Substitutions in a minibinder against Romboutsia dUTP diphosphatase

The starting design is a 69-residue minibinder that sits against a mostly helical, positively charged surface of dUTP diphosphatase from Romboutsia. All structures and outcomes described here are computational predictions, not experimental results.

Target sequence: MNNKVIDFTYALEKQKTFSKLLEDKKGIKQPSDIYNVPYSFILGLNSELYEIVNAAKMHKSYSKEKIDRDHVIEECADLLSWIGNTANFLEVKLITEVQEIQITAPEVIVVSLNDKINRLTWKKRVARYTLTDKILPLFVELIYSLGFDLNDLEEAYHKKMDKNILELEQGIWRN

Starting design: MTKRQFLDISGQFAVDEIDKNESLSDEEFNERVKAAKKLFKEQADANEGKDLAVVLKEAMKIALEEFAN

The predicted pose of the binder on its target:
């Protein structure tokens, strides 16, 4: 049985570009030369995870509001941005093999993602495993469970990041 | 216990226990983790239809002996 290889290398490269621009324009440096994943990455990952929860109204099962799907996929792209930043810190590729995609309730996947994100606080080599073997497959399953495919995600990611880069170059970026 | 749960739990166990050996290079660590994951997959496949929770306990003991030292 052939495994499907999922490759988010485009996010690694784009996040490196953005990080360099952020340092050049704002003097904001990415963490380096520390042994463990910084808590700021854990908080950033979880913050964007719960923005997806908010956009998809996962915690408001009684809500009758129409879901803004463009907003949902945009928040998924923001989570991919933090996954890319974390992967660059860990010096690990964003490539994973998916033997089987289990479509389950997105809120179940979110709770599992939260658990694995919190485990990133350990040594870098353990965190690399957690990111590539646990977080990345769960993130892919989340995208599918929300009714998107990986092309939808990639398109939304580039749109968001190209906007962010332009705004940073023009001195109007905030966030 | 499902096969997915078995592999998730055993894989995390192997990573955590092998990492305790501070003398391993990252390459040696990765090689041992890969070997342990292969063992766990083989155990799950060989015991399909059985109570995998019972299989997990024995498989973890073997992985400790073979890969954590």

The binder's first helix runs from Arg4, beside target Gln102 and Glu141, through Asp8, paired with target Lys116 and Lys134, to Asp19. The following loop and second helix meet target Lys123, Arg125, Arg128 and Asp133. Throughout, residues numbered above 100 belong to the target and all others to the binder. Each candidate is made from, and compared with, the best design so far, called the parent sequence.

1. The first candidate changes aspartate 26 to glycine. Asp26, in the second helix, rests against target Arg125 and forms salt bridges with it and Arg128. With this substitution, predicted affinity falls. Gly26 keeps no stable contact, and the lost charge pairing is the likely cause.

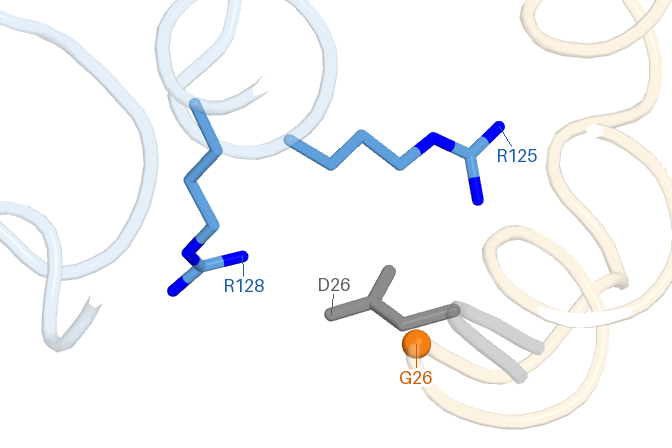
Aspartate 26 to glycine beside Arg125 and Arg128, with the old side chain gray, the new one orange and target residues blue. These views use one predicted model apiece and draw its polar contacts as dashes; a bond that most other predictions lack is treated as absent in the text.

2. Leucine 24 to valine alters a loop residue whose backbone hydrogen-bonds to target Arg125. Binding is expected to be about as strong as before, and the parent stays. Val24 retains the bond, which needs no particular side chain. Binder Phe29 gains contact with Val126, while Asn21 loses its backbone bond to Arg125.

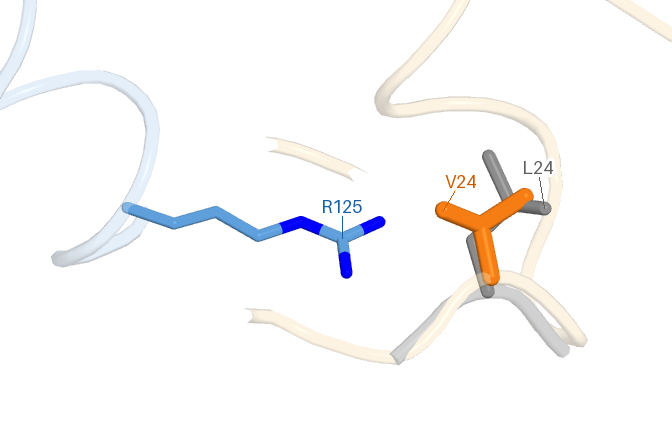
Leucine 24 to valine, with target Arg125.

3. Aspartate 19 to alanine replaces a first-helix residue that lies against target Lys123 and Val126, forms salt bridges with Lys123 and Arg125, and makes a backbone hydrogen bond to Arg125. Predicted binding is reduced. Ala19 makes only a backbone bond to Lys123, and Asn21 and Asp26 each lose a contact with Arg125, suggesting that the aspartate helps organize this region.

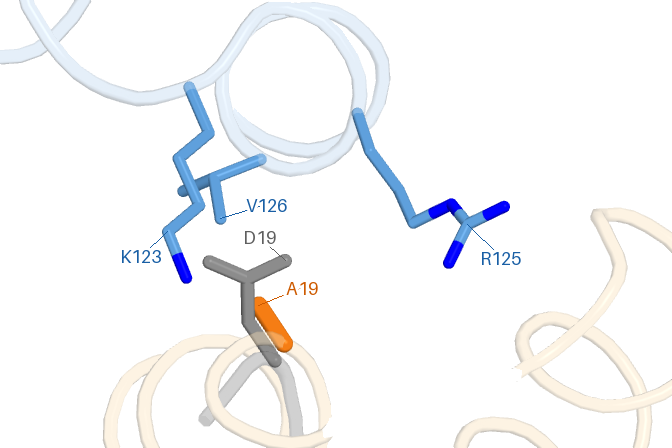
Aspartate 19 to alanine, with target Lys123, Arg125 and Val126.

4. Leucine 24 to alanine returns to the loop residue bonded through its backbone to target Arg125. Computed affinity falls. The bond persists, so the contacts do not explain the result. A bulkier side chain, whether leucine or valine, may support the loop's shape.

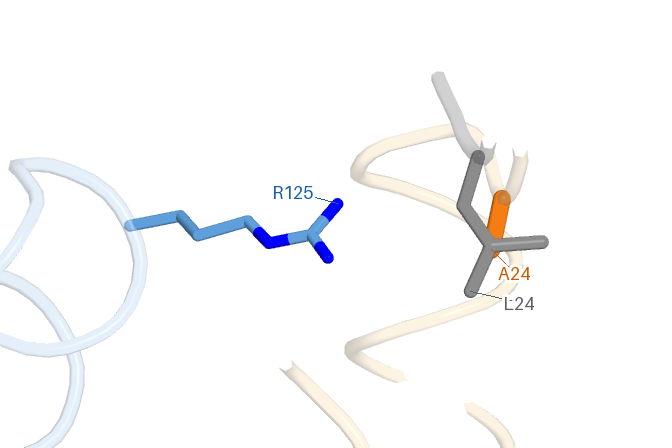
Leucine 24 to alanine, with target Arg125.

5. Glycine 11 to serine adds a side chain where the first helix only grazes target Tyr129. Binding is expected to be stronger, and this candidate becomes the parent sequence. Ser11 hydrogen-bonds to Tyr129 and Lys134, while binder Gln12 settles against Arg119 and Phe29 against Val126. The small hydroxyl probably reaches polar partners that glycine leaves unused.

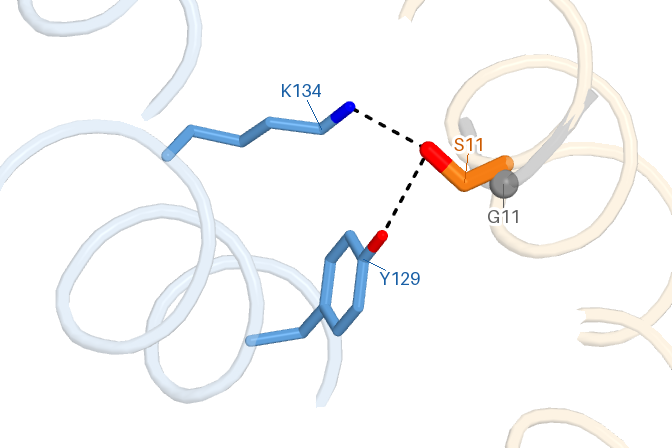
Glycine 11 to serine, with target Tyr129 and Lys134.

6. Aspartate 19 to glycine removes the side chain that pairs with target Lys123 and Arg125 and touches Val126. Modelled binding is reduced. Gly19 merely brushes Lys123 and Val126, Asn21 and Asp26 again lose contacts with Arg125, and Asp26 also releases Arg128. A new hydrogen bond from Arg4 to the Gln102 backbone apparently cannot offset the missing charge.

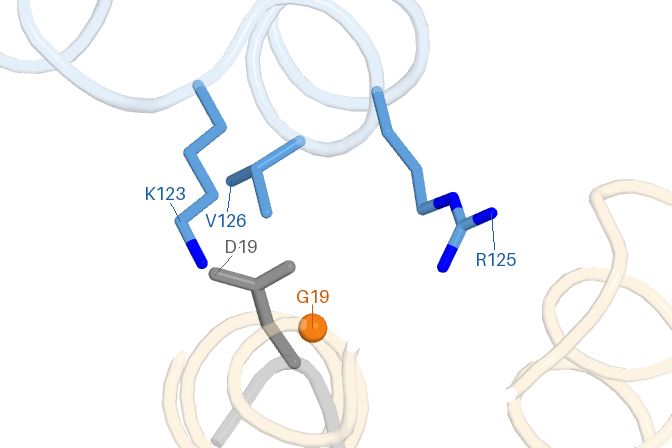
Aspartate 19 to glycine, with target Lys123, Arg125 and Val126.

7. Valine 15 to alanine shortens a first-helix residue that nestles against target Val126 and Tyr129. Predicted affinity falls. Ala15 reaches only Tyr129, although Asp19 gains packing against Arg125. A lone methyl group is probably too small to cover this nonpolar patch.

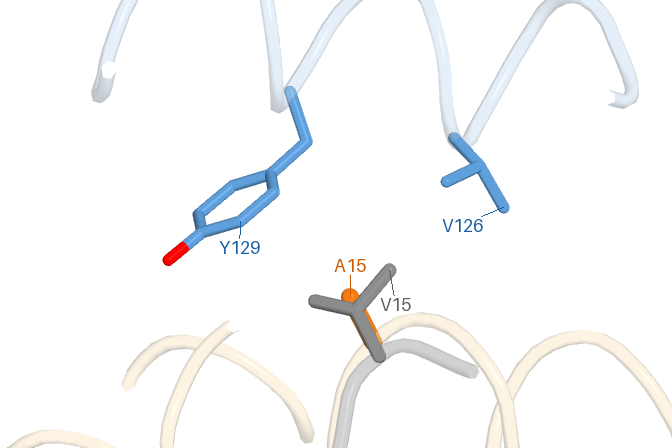
Valine 15 to alanine, with target Val126 and Tyr129.

8. Aspartate 16 to glutamate lengthens a first-helix residue that, in the current parent, pairs with target Arg119 and leans on Trp122. Binding is expected to be little changed, and the parent stays. Glu16 keeps both interactions, so the site seems to accept either acid.

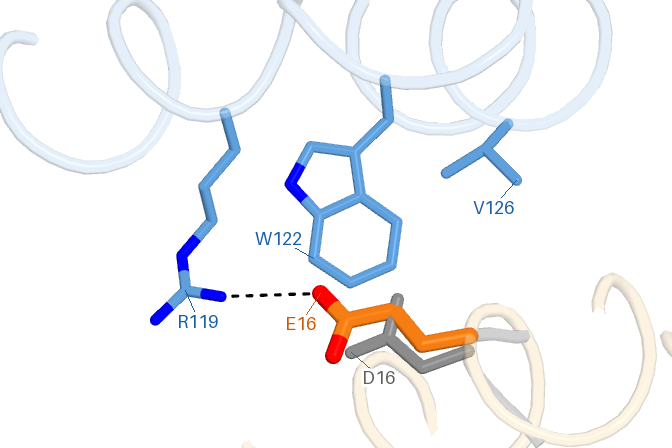
Aspartate 16 to glutamate, with target Arg119, Trp122 and Val126.

9. Phenylalanine 29 to histidine alters a second-helix residue lying against target Arg125 and Val126. Predicted binding is greatly reduced. The binder can no longer be placed reliably, so no contacts can be assigned. A smaller, more polar ring may be a poor match for valine and the aliphatic stem of arginine.

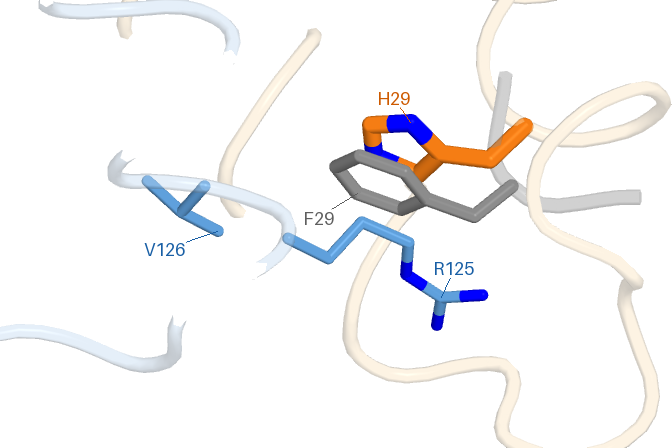
Phenylalanine 29 to histidine, with target Arg125 and Val126.

10. Phenylalanine 29 to lysine exchanges the same ring, on target Arg125 and Val126, for a flexible, charged chain. Computed affinity falls sharply, and the binder's placement is again uncertain. Losing the ring is a plausible cause, perhaps compounded by a positive charge near Arg125.

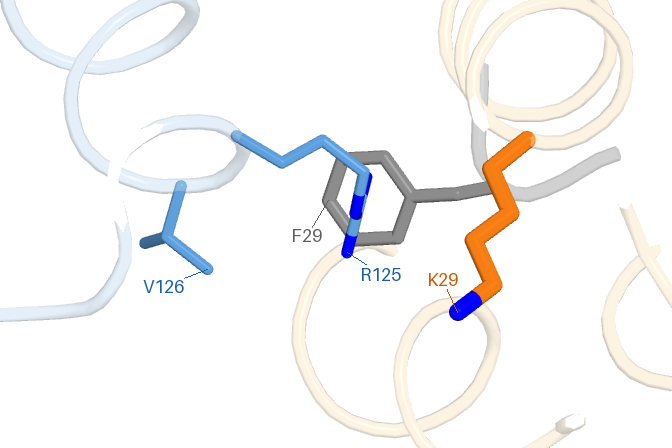
Phenylalanine 29 to lysine, with target Arg125 and Val126.

11. Phenylalanine 29 to leucine puts an aliphatic residue in place of the ring against target Arg125 and Val126. Binding is expected to be much weaker. Leu29 touches Arg125 but not Val126, and binder Lys37 loses the contact with Tyr129 that it has in the parent. Hydrophobicity alone seems insufficient, with the ring's size and flat shape probably mattering too.

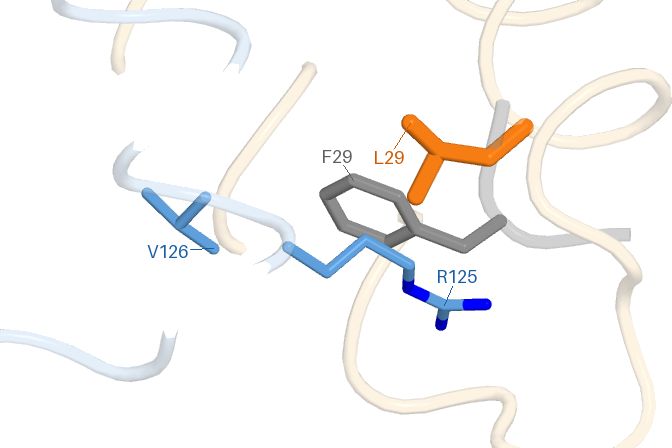
Phenylalanine 29 to leucine, with target Arg125 and Val126.

12. Glutamine 12 to aspartate changes a first-helix residue that hydrogen-bonds to and rests on target Arg119. Predicted binding is greatly enhanced, and this candidate, which retains Ser11, becomes the parent sequence. Asp12 stays against Arg119 and forms salt bridges with it, Lys116 and Lys134. A negative charge amid this basic cluster likely outweighs the hydrogen bond that Ser11 loses to Tyr129.

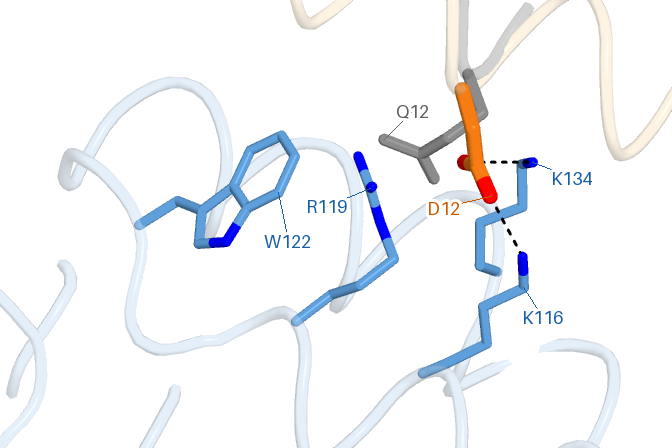
Glutamine 12 to aspartate, with target Lys116, Arg119, Trp122 and Lys134.

13. Phenylalanine 29 to alanine removes the ring from target Arg125 and Val126 in the new parent. Modelled affinity falls steeply. Ala29 touches only Arg125. Asp19 gains packing on that arginine, but it and Asn21 lose their backbone bonds to it, and Asp26 no longer rests on it. Binder Asp8 also ends up near the like-charged target Asp115. The ring may therefore help seat the whole interface.

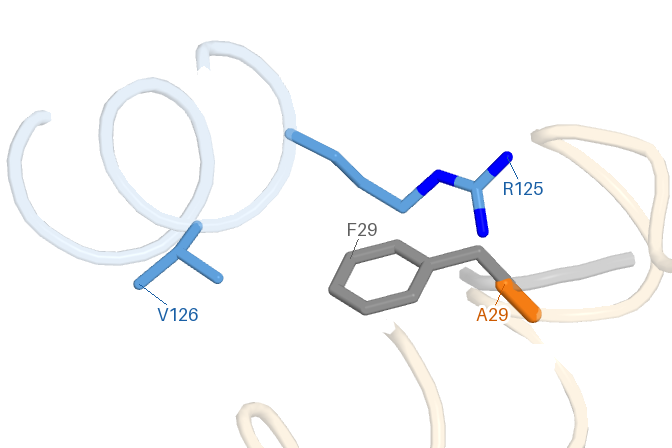
Phenylalanine 29 to alanine, with target Arg125 and Val126.

14. Arginine 4 to lysine alters a first-helix residue that pairs with target Glu141 and both touches and hydrogen-bonds to Gln102. Binding is expected to be roughly unchanged, and the parent stays. Lys4 keeps only the Glu141 salt bridge, and binder Glu22 loses its pairing with Lys123. The lost contacts appear to contribute little.

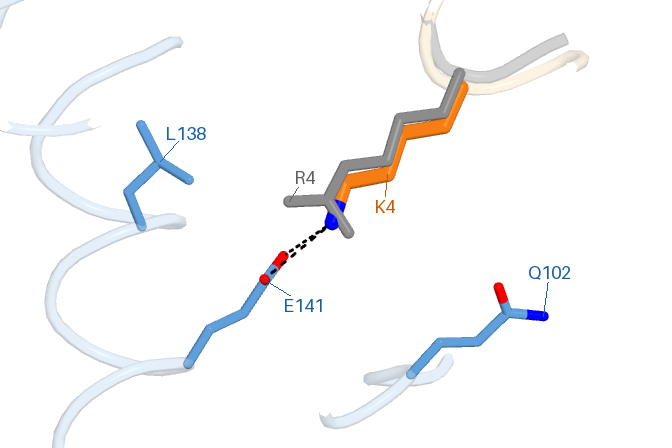
Arginine 4 to lysine, with target Gln102, Leu138 and Glu141.

15. Aspartate 19 to tyrosine places a large ring where the acid engages target Lys123, Arg125 and Val126. Predicted binding is severely reduced. Tyr19 lies against Trp122, Lys123 and Val126 but forms no salt bridges. Asn21 and Asp26 lose contacts with Arg125, and Phe29 leaves Val126. As with alanine and glycine, the missing charge probably matters, and bulk may add to the disruption.

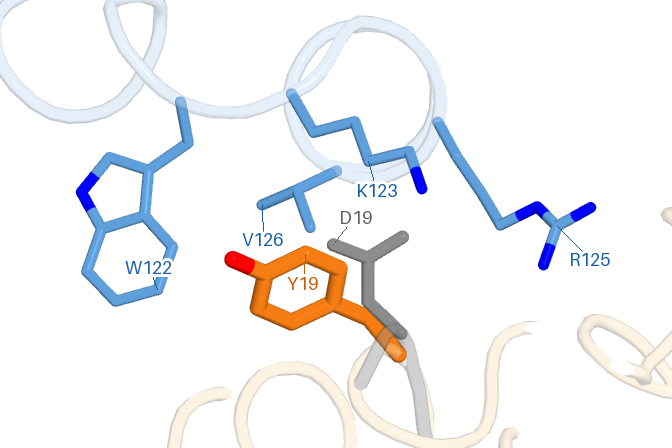
Aspartate 19 to tyrosine, with target Trp122, Lys123, Arg125 and Val126.

16. Phenylalanine 29 to leucine again replaces the ring on target Arg125 and Val126, now with Asp12 present. Computed affinity falls, though less markedly than in candidate 11. Leu29 contacts only Arg125, Val15 also loses Val126, and binder Asp8 approaches target Asp115. Asp12 may cushion the loss, but leucine still seems unable to cover the patch.

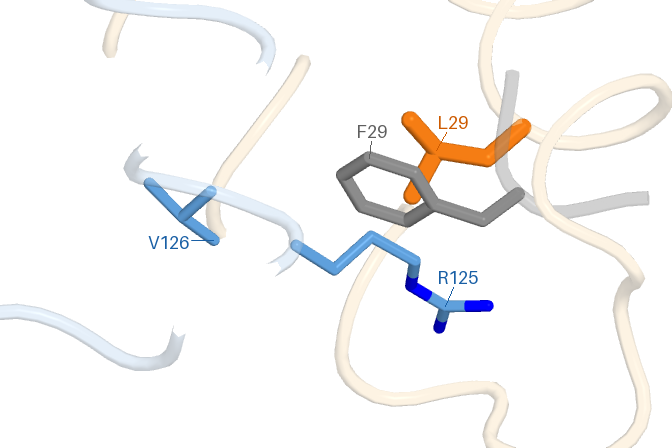
Phenylalanine 29 to leucine, with target Arg125 and Val126.

17. Glutamine 5 to glutamate adds a charge at a first-helix position with no persistent target contact. Binding is expected to be about the same, and the parent stays. Glu5 also finds no partner, suggesting that extra negative charge does little unless it reaches a basic residue.

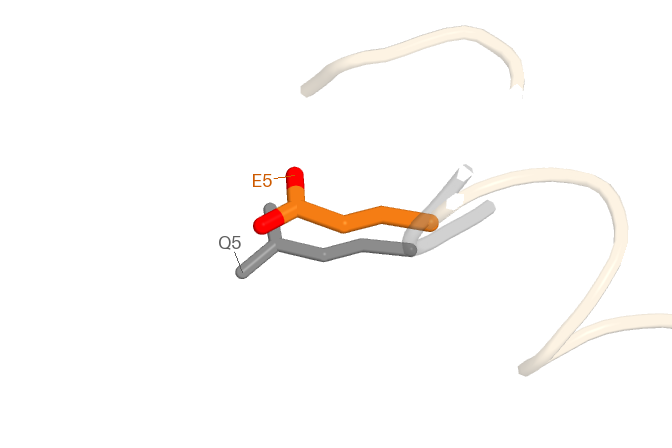
Glutamine 5 to glutamate, with no target residue close enough to be drawn.

The best design overall is candidate 12, which carries glycine 11 to serine and glutamine 12 to aspartate. Its interface is modelled with confidence, and it is predicted to bind far better than the starting design.

Final design: MTKRQFLDISSDFAVDEIDKNESLSDEEFNERVKAAKKLFKEQADANEGKDLAVVLKEAMKIALEEFAN

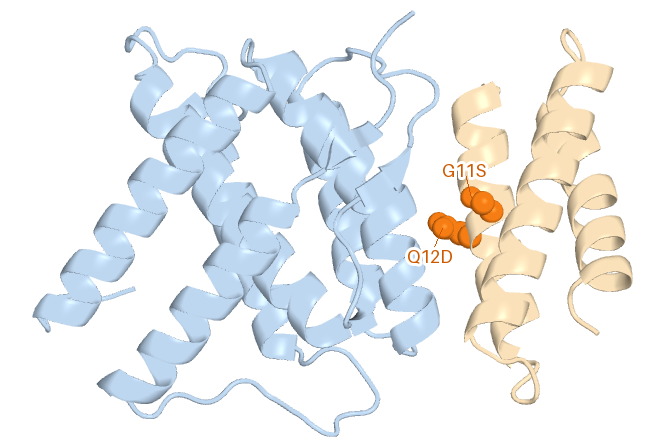
The whole final complex, with the target pale blue, the binder pale orange and the side chains that differ from the start as orange spheres.

Against this target, the predictions favor acidic side chains placed directly against its basic residues: Asp12 among Lys116, Arg119 and Lys134, Asp19 at Lys123 and Arg125, and Asp26 at Arg125 and Arg128. Asp8 and Lys37 also form salt bridges, but neither is varied here. Alongside these charges, the predictions favor phenylalanine at position 29 against Arg125 and Val126, valine over alanine at 15 against Val126 and Tyr129, and serine over glycine at 11 near Lys134.

There is latitude for arginine or lysine at position 4, glutamine or glutamate at 5, aspartate or glutamate at 16, and leucine or valine at 24. The predictions disfavor removing the acid at 19 or 26, shrinking 15 or 24 to alanine and, above all, putting tyrosine at 19 or replacing Phe29 with a smaller, polar or charged residue.